Biochemist: What surface does this minibinder cover on its target, a DUF5659 domain-containing protein from Clostridium?

Target: MEERNEIALINRGKISWLYCHDIFEKRIELINRHGQNLFAFIFENNERLHELLLEFDKHTDLKKYNNCFKHVALAVKKKKMEEV

Starting binder: SRAEERENRELEALLPGEAAAAFREMIRMVNEYNRRDPDSEIAKHMRALGAEFVELLRELRRRLQQ

Predicted complex (target, then binder):
């Protein structure tokens, strides 16, 4: 219930990074942000998670890869919308 | 593999210019890390995120082939 005890992540790169370290979400929540539905992955907010996220943020190649993923994911979404 | 490379080119073709370039860069990076240190956490991450993404593109390809 307290936000300090839990952290919500929507960045798929960071979520995948945590999975690779055997850290998994407690639950997934659907949230609405600026009229767009997003899946929020809720994790226990502890020191290990914090350290892993800091490591992710400082690694140049992880950031670049995540950026590329975001660009392609957005393009796929737009393409699907055009086909509807 | 050759089959994998062929599929990646097919999936890339579904994407507009900048996104296609980003997809190629993702493939280049994951291949680089898999060659140098396949058991690293970084390589595992890139494979996992890449696999999720490839499935999204495969779904798009199936819809466009309708």
């Amino acid at each position: 219930m307290e936000e300090r005890n839990e952290i919500a992540l929507i960045n798929r790169g960071k979520i995948s990074w945590l999975y690779c370290h055997d850290i998994f979400e407690k639950r997934i929540e659907l949230i609405n942000r600026h009229g767009q539905n997003l899946f929020a992955f809720i994790f226990e907010n502890n020191e290990r998670l914090h350290e892993l996220l800091l490591e992710f943020d400082k690694h140049t190649d992880l950031k670049k890869y995540n950026n590329c993923f975001k660009h392609v994911a957005l393009a796929v979404k737009k393409k699907k919308m055009e086909e509807v | 593999s050759r089959a994998e490379e062929r599929e990646n080119r097919e999936l890339e073709a579904l994407l507009p210019g900048e996104a296609a370039a980003a997809f190629r860069e993702m493939i280049r990076m994951v291949n680089e890390y898999n060659r140098r240190d396949p058991d690293s956490e970084i390589a595992k991450h890139m494979r996992a995120l890449g696999a999720e993404f490839v499935e999204l593109l495969r779904e798009l390809r199936r819809r466009l082939q309708q």

Structural biologist: A mostly helical face, with aromatic and aliphatic side chains bordered by charged ones. The structures and every change in binding are predictions, not measurements.

Biochemist: The first candidate pairs two binder mutations, Glu41Pro and Ala48His. What happens?

Structural biologist: Glu41 rests against the target's Trp17 and His21, while Ala48 hardly reaches its Ser16. The pair outperforms the start in silico and becomes the working design. Pro41 keeps both contacts, His48 hydrogen-bonds to Ser16, and binder His45 gains a hydrogen bond to target Asn66. Neither mutation can be credited alone.

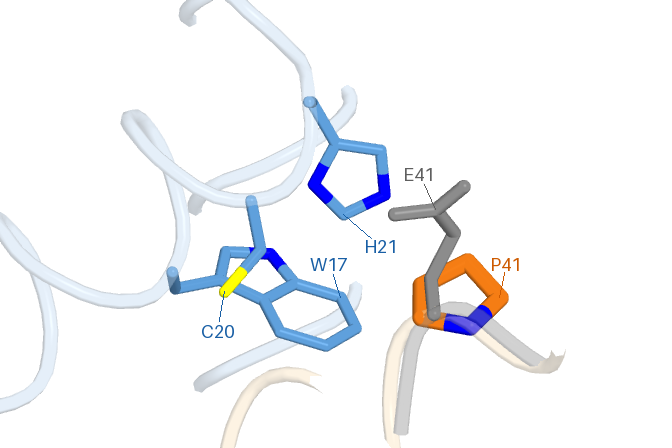
Glu41Pro beside Trp17, Cys20 and His21, with the old side chain gray, the new one orange and target residues blue. Each close-up shows one of several predicted models, with close polar atoms joined by dashes; only those that persist from model to model count as bonds in the text.

Biochemist: What about Leu49His?

Structural biologist: Leu49 lies against target Ser16, Tyr65 and Phe69. This candidate underperforms badly in silico. Histidine trades Ser16 for Gly13, and both newly gained hydrogen bonds disappear. A polar ring probably suits this aromatic patch poorly.

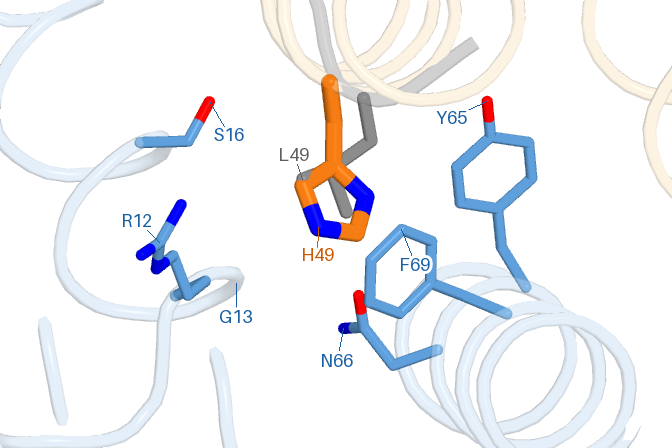
Leu49His among target Gly13, Ser16, Tyr65 and Phe69.

Biochemist: And Phe53Ala?

Structural biologist: Phe53 touches target Phe69. In silico the candidate ties with the working design, so it isn't kept. Alanine still reaches Phe69, as binder Glu52 and Leu56 now do, perhaps compensating for the missing ring.

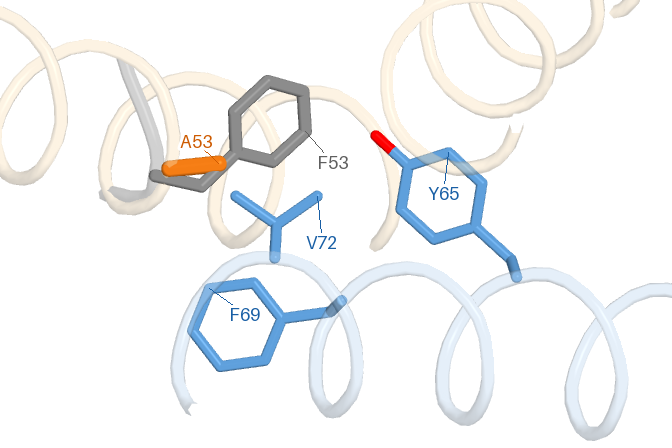
Phe53Ala near target Tyr65, Phe69 and Val72.

Biochemist: How does Ala19Leu fare?

Structural biologist: Ala19 grazes target His71, Val72 and Ala75. Leucine underperforms by a wide margin in silico. It contacts His71, but other binder residues lose touch with target Cys68, Ala75 and Val76, suggesting that its bulk props the helices apart.

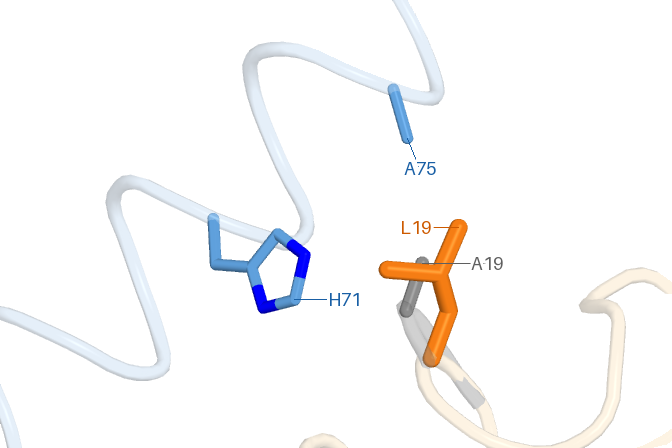
Ala19Leu beside target His71 and Ala75.

Biochemist: What does Leu49Met do?

Structural biologist: It replaces the leucine against target Ser16, Tyr65 and Phe69. The candidate far outperforms the working design in silico and takes its place. Methionine keeps Ser16 and Phe69, gives up Tyr65, and reaches Arg12 and Gly13. Its flexible, unbranched chain probably fits better between the two target helices.

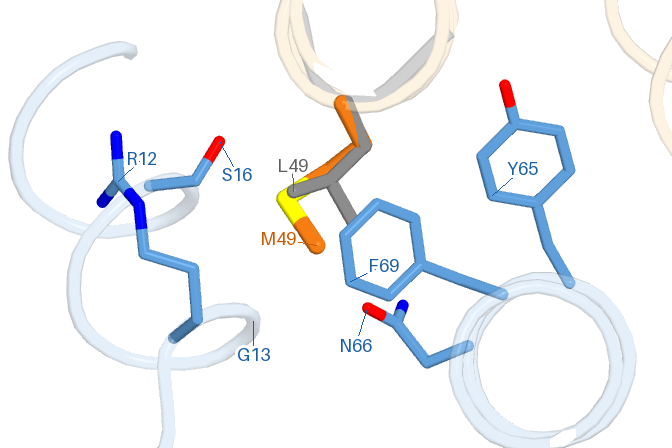
Leu49Met among target Arg12, Gly13, Ser16 and Phe69.

Biochemist: And His45Phe?

Structural biologist: His45 nestles among target Gly13, Trp17, Phe56 and Leu62, hydrogen-bonding to Ser16 and Asn66. The mutation underperforms in silico. Phenylalanine fills the same site and also touches Tyr65, but cannot make either hydrogen bond, which is the likely cost.

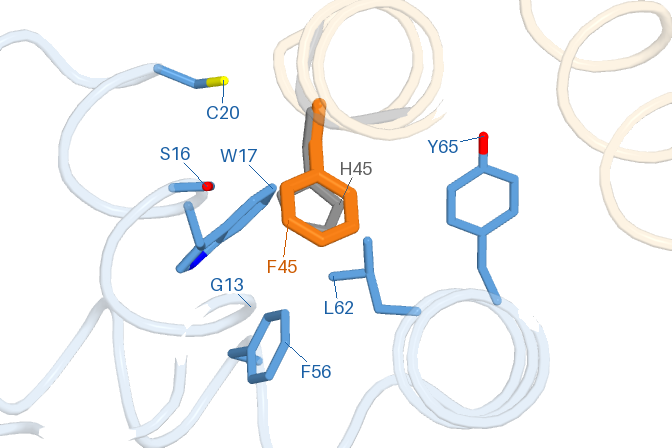
His45Phe among target Ser16, Trp17, Phe56 and Leu62.

Biochemist: What about Tyr33Phe?

Structural biologist: Tyr33 leans on target Asp61 and hydrogen-bonds to it. The result is level in silico, and tyrosine stays. Phenylalanine preserves the contact without the bond, so the hydroxyl seems to add little.

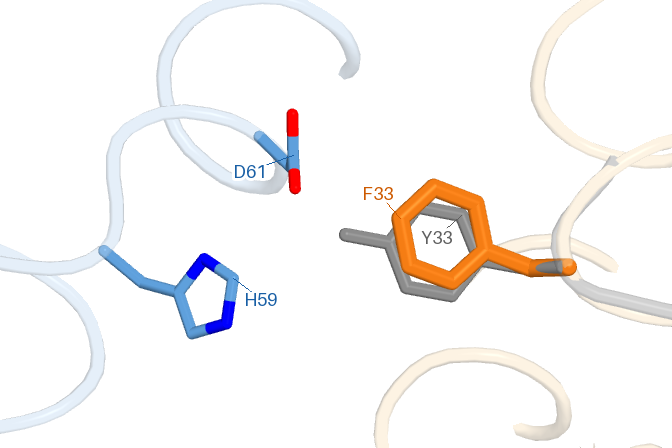
Tyr33Phe near target His59 and Asp61.

Biochemist: And Leu64Val?

Structural biologist: Leu64, near the binder's end, has no consistent partner. Valine makes no real difference in silico and isn't adopted. It only brushes target Glu83, probably too peripheral to matter.

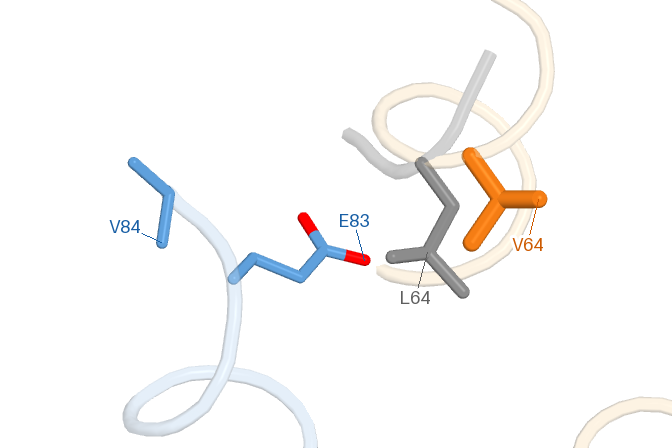
Leu64Val near target Glu83 and Val84.

Biochemist: How does Met46Tyr do?

Structural biologist: Met46 lies against target Tyr65, and its backbone hydrogen-bonds to that residue. In silico, the candidate underperforms heavily. Tyrosine keeps those interactions and adds target Leu62 and a hydrogen bond to Asp61's backbone, while binder His45 loses target Phe56. Crowding is possible, but the contacts don't explain so large a drop.

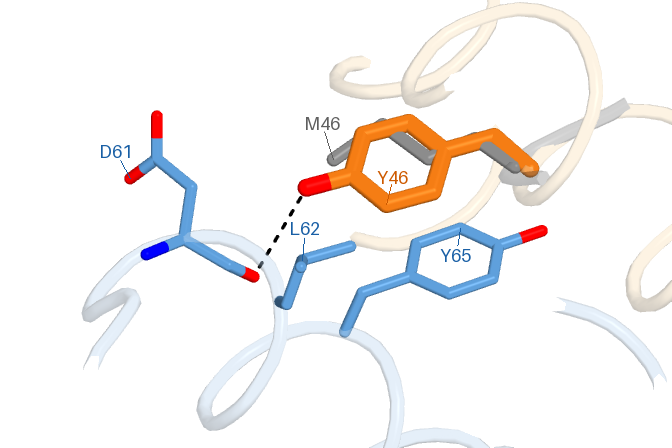
Met46Tyr beside target Asp61, Leu62 and Tyr65.

Biochemist: What about Phe53Ala on the current working design?

Structural biologist: Here Phe53 touches target Phe69 and Val72. The candidate outperforms in silico and is carried forward. Alanine retains Phe69, binder Phe23 takes over Val72, and binder Glu52 also reaches Phe69. The backbone of binder Gly50 hydrogen-bonds to target Tyr65. Removing the ring may let the helices settle closer. Since the same mutation is neutral alongside Leu49, the benefit appears to depend on Met49.

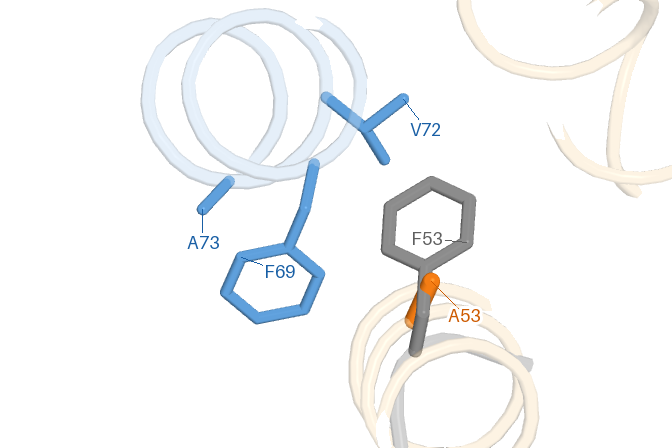
Phe53Ala near target Phe69, Val72 and Ala73.

Biochemist: And His45Leu with Arg63Asp?

Structural biologist: His45 hydrogen-bonds to target Ser16 and Asn66. Arg63 forms a salt bridge with target Glu83 but sits against the like-charged Lys80. Together the mutations underperform severely in silico. Asp63 pairs with Lys80 instead, Leu45 makes neither hydrogen bond, and binder His48 loses Ser16. Given His45Phe, I suspect the leucine, though the effects aren't separated.

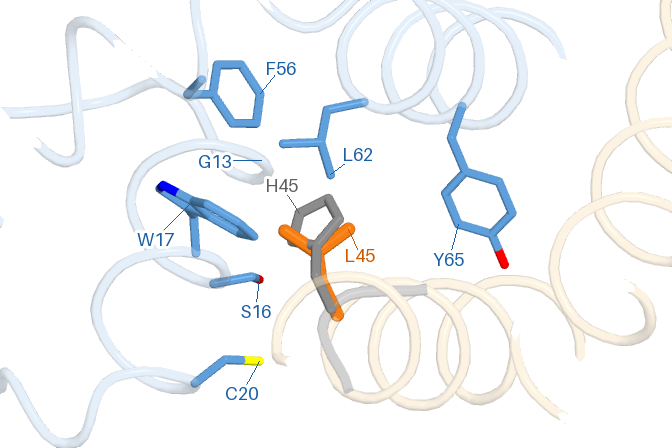
His45Leu among target Ser16, Trp17 and Leu62.

Biochemist: What of Met49Tyr with Arg63His?

Structural biologist: Met49 now spans target Arg12, Gly13, Ser16, Tyr65 and Phe69, while Arg63 meets Lys80 and Glu83. This pair greatly underperforms in silico. Tyrosine reaches Asn66 and hydrogen-bonds to Gly13's backbone but loses Ser16 and Tyr65. His63 touches Lys80 and lacks the salt bridge. As with Leu49His, a rigid ring may fit position 49 poorly, although either mutation could contribute.

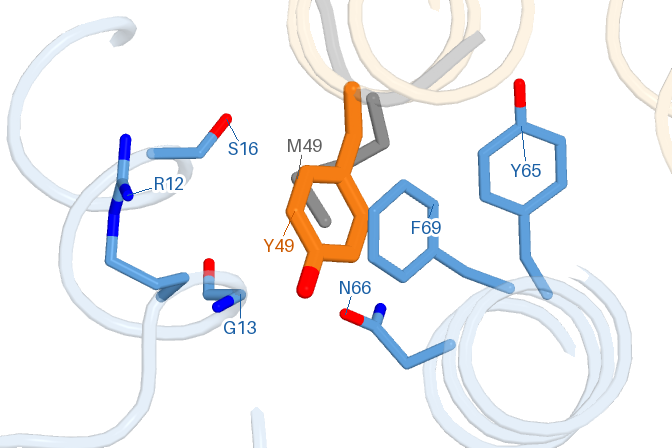
Met49Tyr among target Arg12, Gly13, Asn66 and Phe69.

Biochemist: And His48Met with Glu59Ser?

Structural biologist: His48 hydrogen-bonds to target Ser16 and touches Tyr19, while Glu59 forms a salt bridge with target Lys80. The candidate matches the working design in silico and isn't retained. Met48 keeps Tyr19, and Ser59 hydrogen-bonds to Lys80. His48's hydrogen bond may be dispensable, unless the two effects cancel.

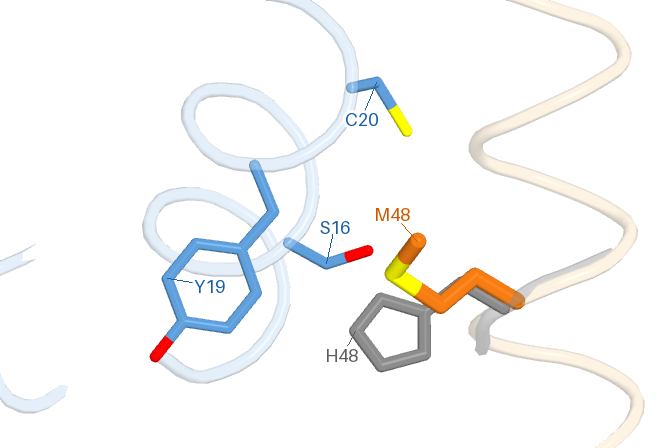
His48Met beside target Ser16, Tyr19 and Cys20.

Biochemist: How about Glu25Gln?

Structural biologist: Glu25 touches target Cys68 and forms a salt bridge with Lys64. Little changes in silico, so glutamate remains. Glutamine keeps both contacts without the bridge, and binder Arg28 no longer sits near Lys64. Less repulsion may offset less attraction.

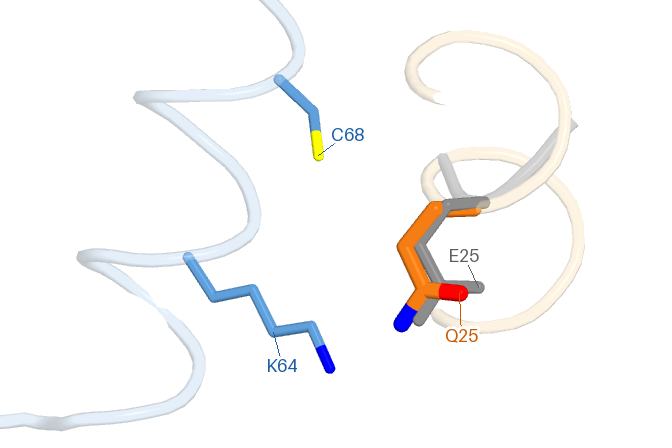
Glu25Gln beside target Lys64 and Cys68.

Biochemist: What do Met26Tyr and Leu56Trp do together?

Structural biologist: Met26 contacts target Tyr65, Cys68 and Phe69, and Leu56 contacts target Phe69, Ala73 and Val76. The combination underperforms in silico. Tyr26 keeps its partners, but Trp56 and binder Leu60 lose Val76, and binder Leu57 loses target Val72. Added bulk may disturb this row of leucines, though neither mutation can be singled out.

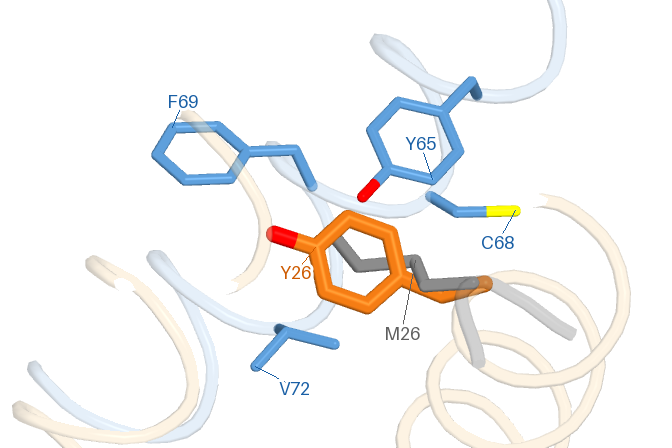
Met26Tyr among target Tyr65, Cys68 and Phe69.

Biochemist: And His48Lys?

Structural biologist: His48 engages target Ser16 and Tyr19. In silico, lysine underperforms sharply. It only skims both and loses the hydrogen bond. Methionine at least holds Tyr19, whereas a charged chain may prefer water to this surface.

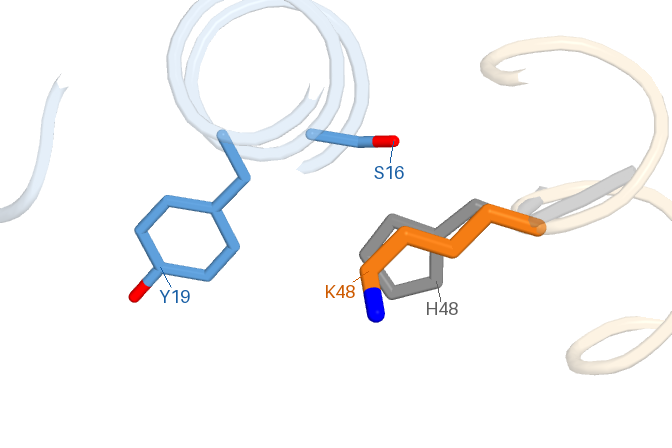
His48Lys beside target Ser16 and Tyr19.

Biochemist: What happens with Glu25Asn?

Structural biologist: Glu25 again starts against target Lys64 and Cys68. The candidate comes out even in silico and is set aside. The shorter asparagine loses Lys64 and scarcely reaches Cys68, suggesting that the salt bridge contributes little.

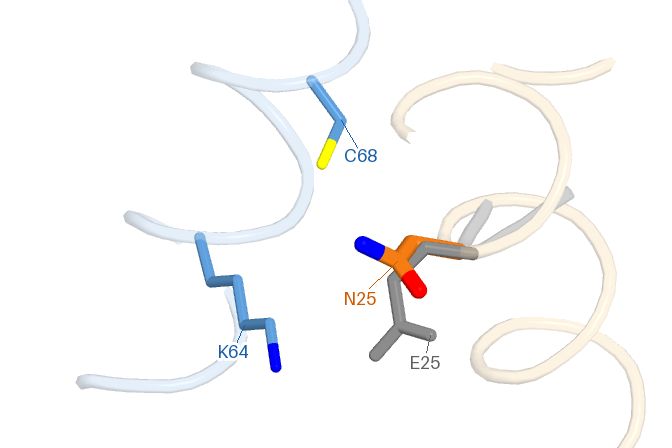
Glu25Asn beside target Lys64 and Cys68.

Biochemist: And Glu18Gly?

Structural biologist: Glu18 makes no lasting target contact. Performance in silico is about the same, so it stays. Glycine grazes target His71, which binder Ala22 now contacts, apparently to little effect.

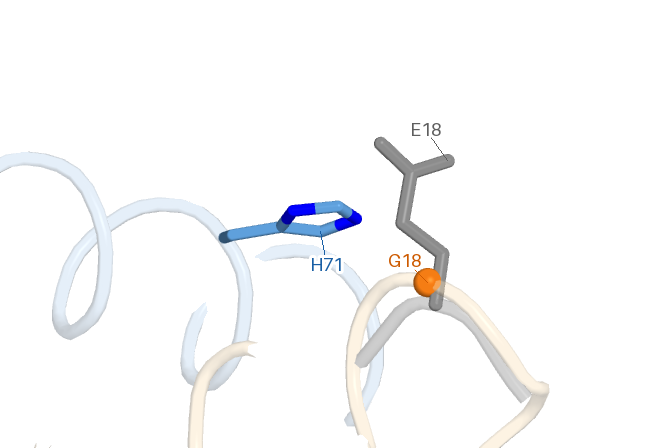
Glu18Gly near target His71.

Biochemist: How does Leu57Met fare?

Structural biologist: Leu57 rests on target Val72 and Val76. Methionine is on a par in silico and isn't kept. It meets both only lightly, and binder Pro16 loses target Ala75, so this area seems to tolerate some loosening.

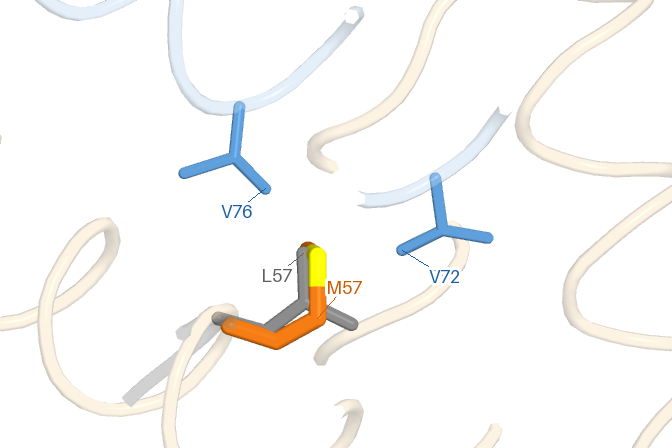
Leu57Met beside target Val72 and Val76.

Biochemist: Which design is best overall?

Structural biologist: The one carrying Glu41Pro, Ala48His, Leu49Met and Phe53Ala. It far outperforms the start in silico, and its interface is confidently predicted.

Its sequence: SRAEERENRELEALLPGEAAAAFREMIRMVNEYNRRDPDSPIAKHMRHMGAEAVELLRELRRRLQQ

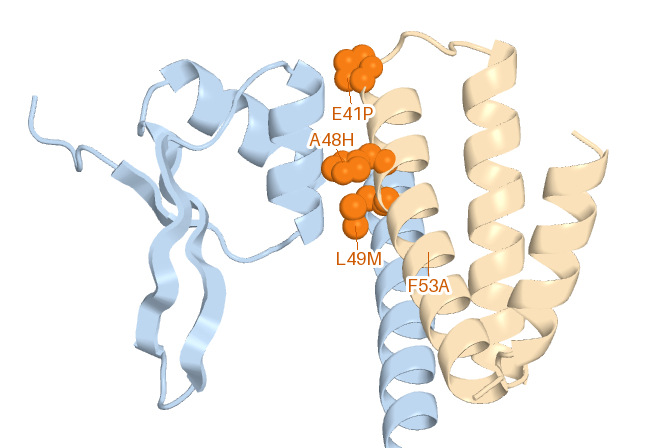
The whole complex, with the target pale blue, the binder pale orange and side chains that differ from the start as orange spheres.

Biochemist: So what does this target want from a binder?

Structural biologist: The predictions favor a core built around binder positions 45, 46, 48 and 49. They prefer histidine at 45, hydrogen-bonding to target Ser16 and Asn66, and flexible methionines at 46 and 49, against target Tyr65 and, for 49, Phe69. Position 48 seems to need a side chain that lies against target Tyr19, as histidine does. Alanine is favored at 19 and, alongside Met49, at 53. Binder Met26, Leu56, Leu57 and Leu60 cover the hydrophobic stretch from target Tyr65 to Val76.

The predictions disfavor rings at binder positions 46 and 49, nonpolar replacements at 45, lysine at 48, leucine at 19, and large aromatics at 26 and 56 together. They are largely indifferent to the binder's Glu25 salt bridge and Tyr33 hydroxyl.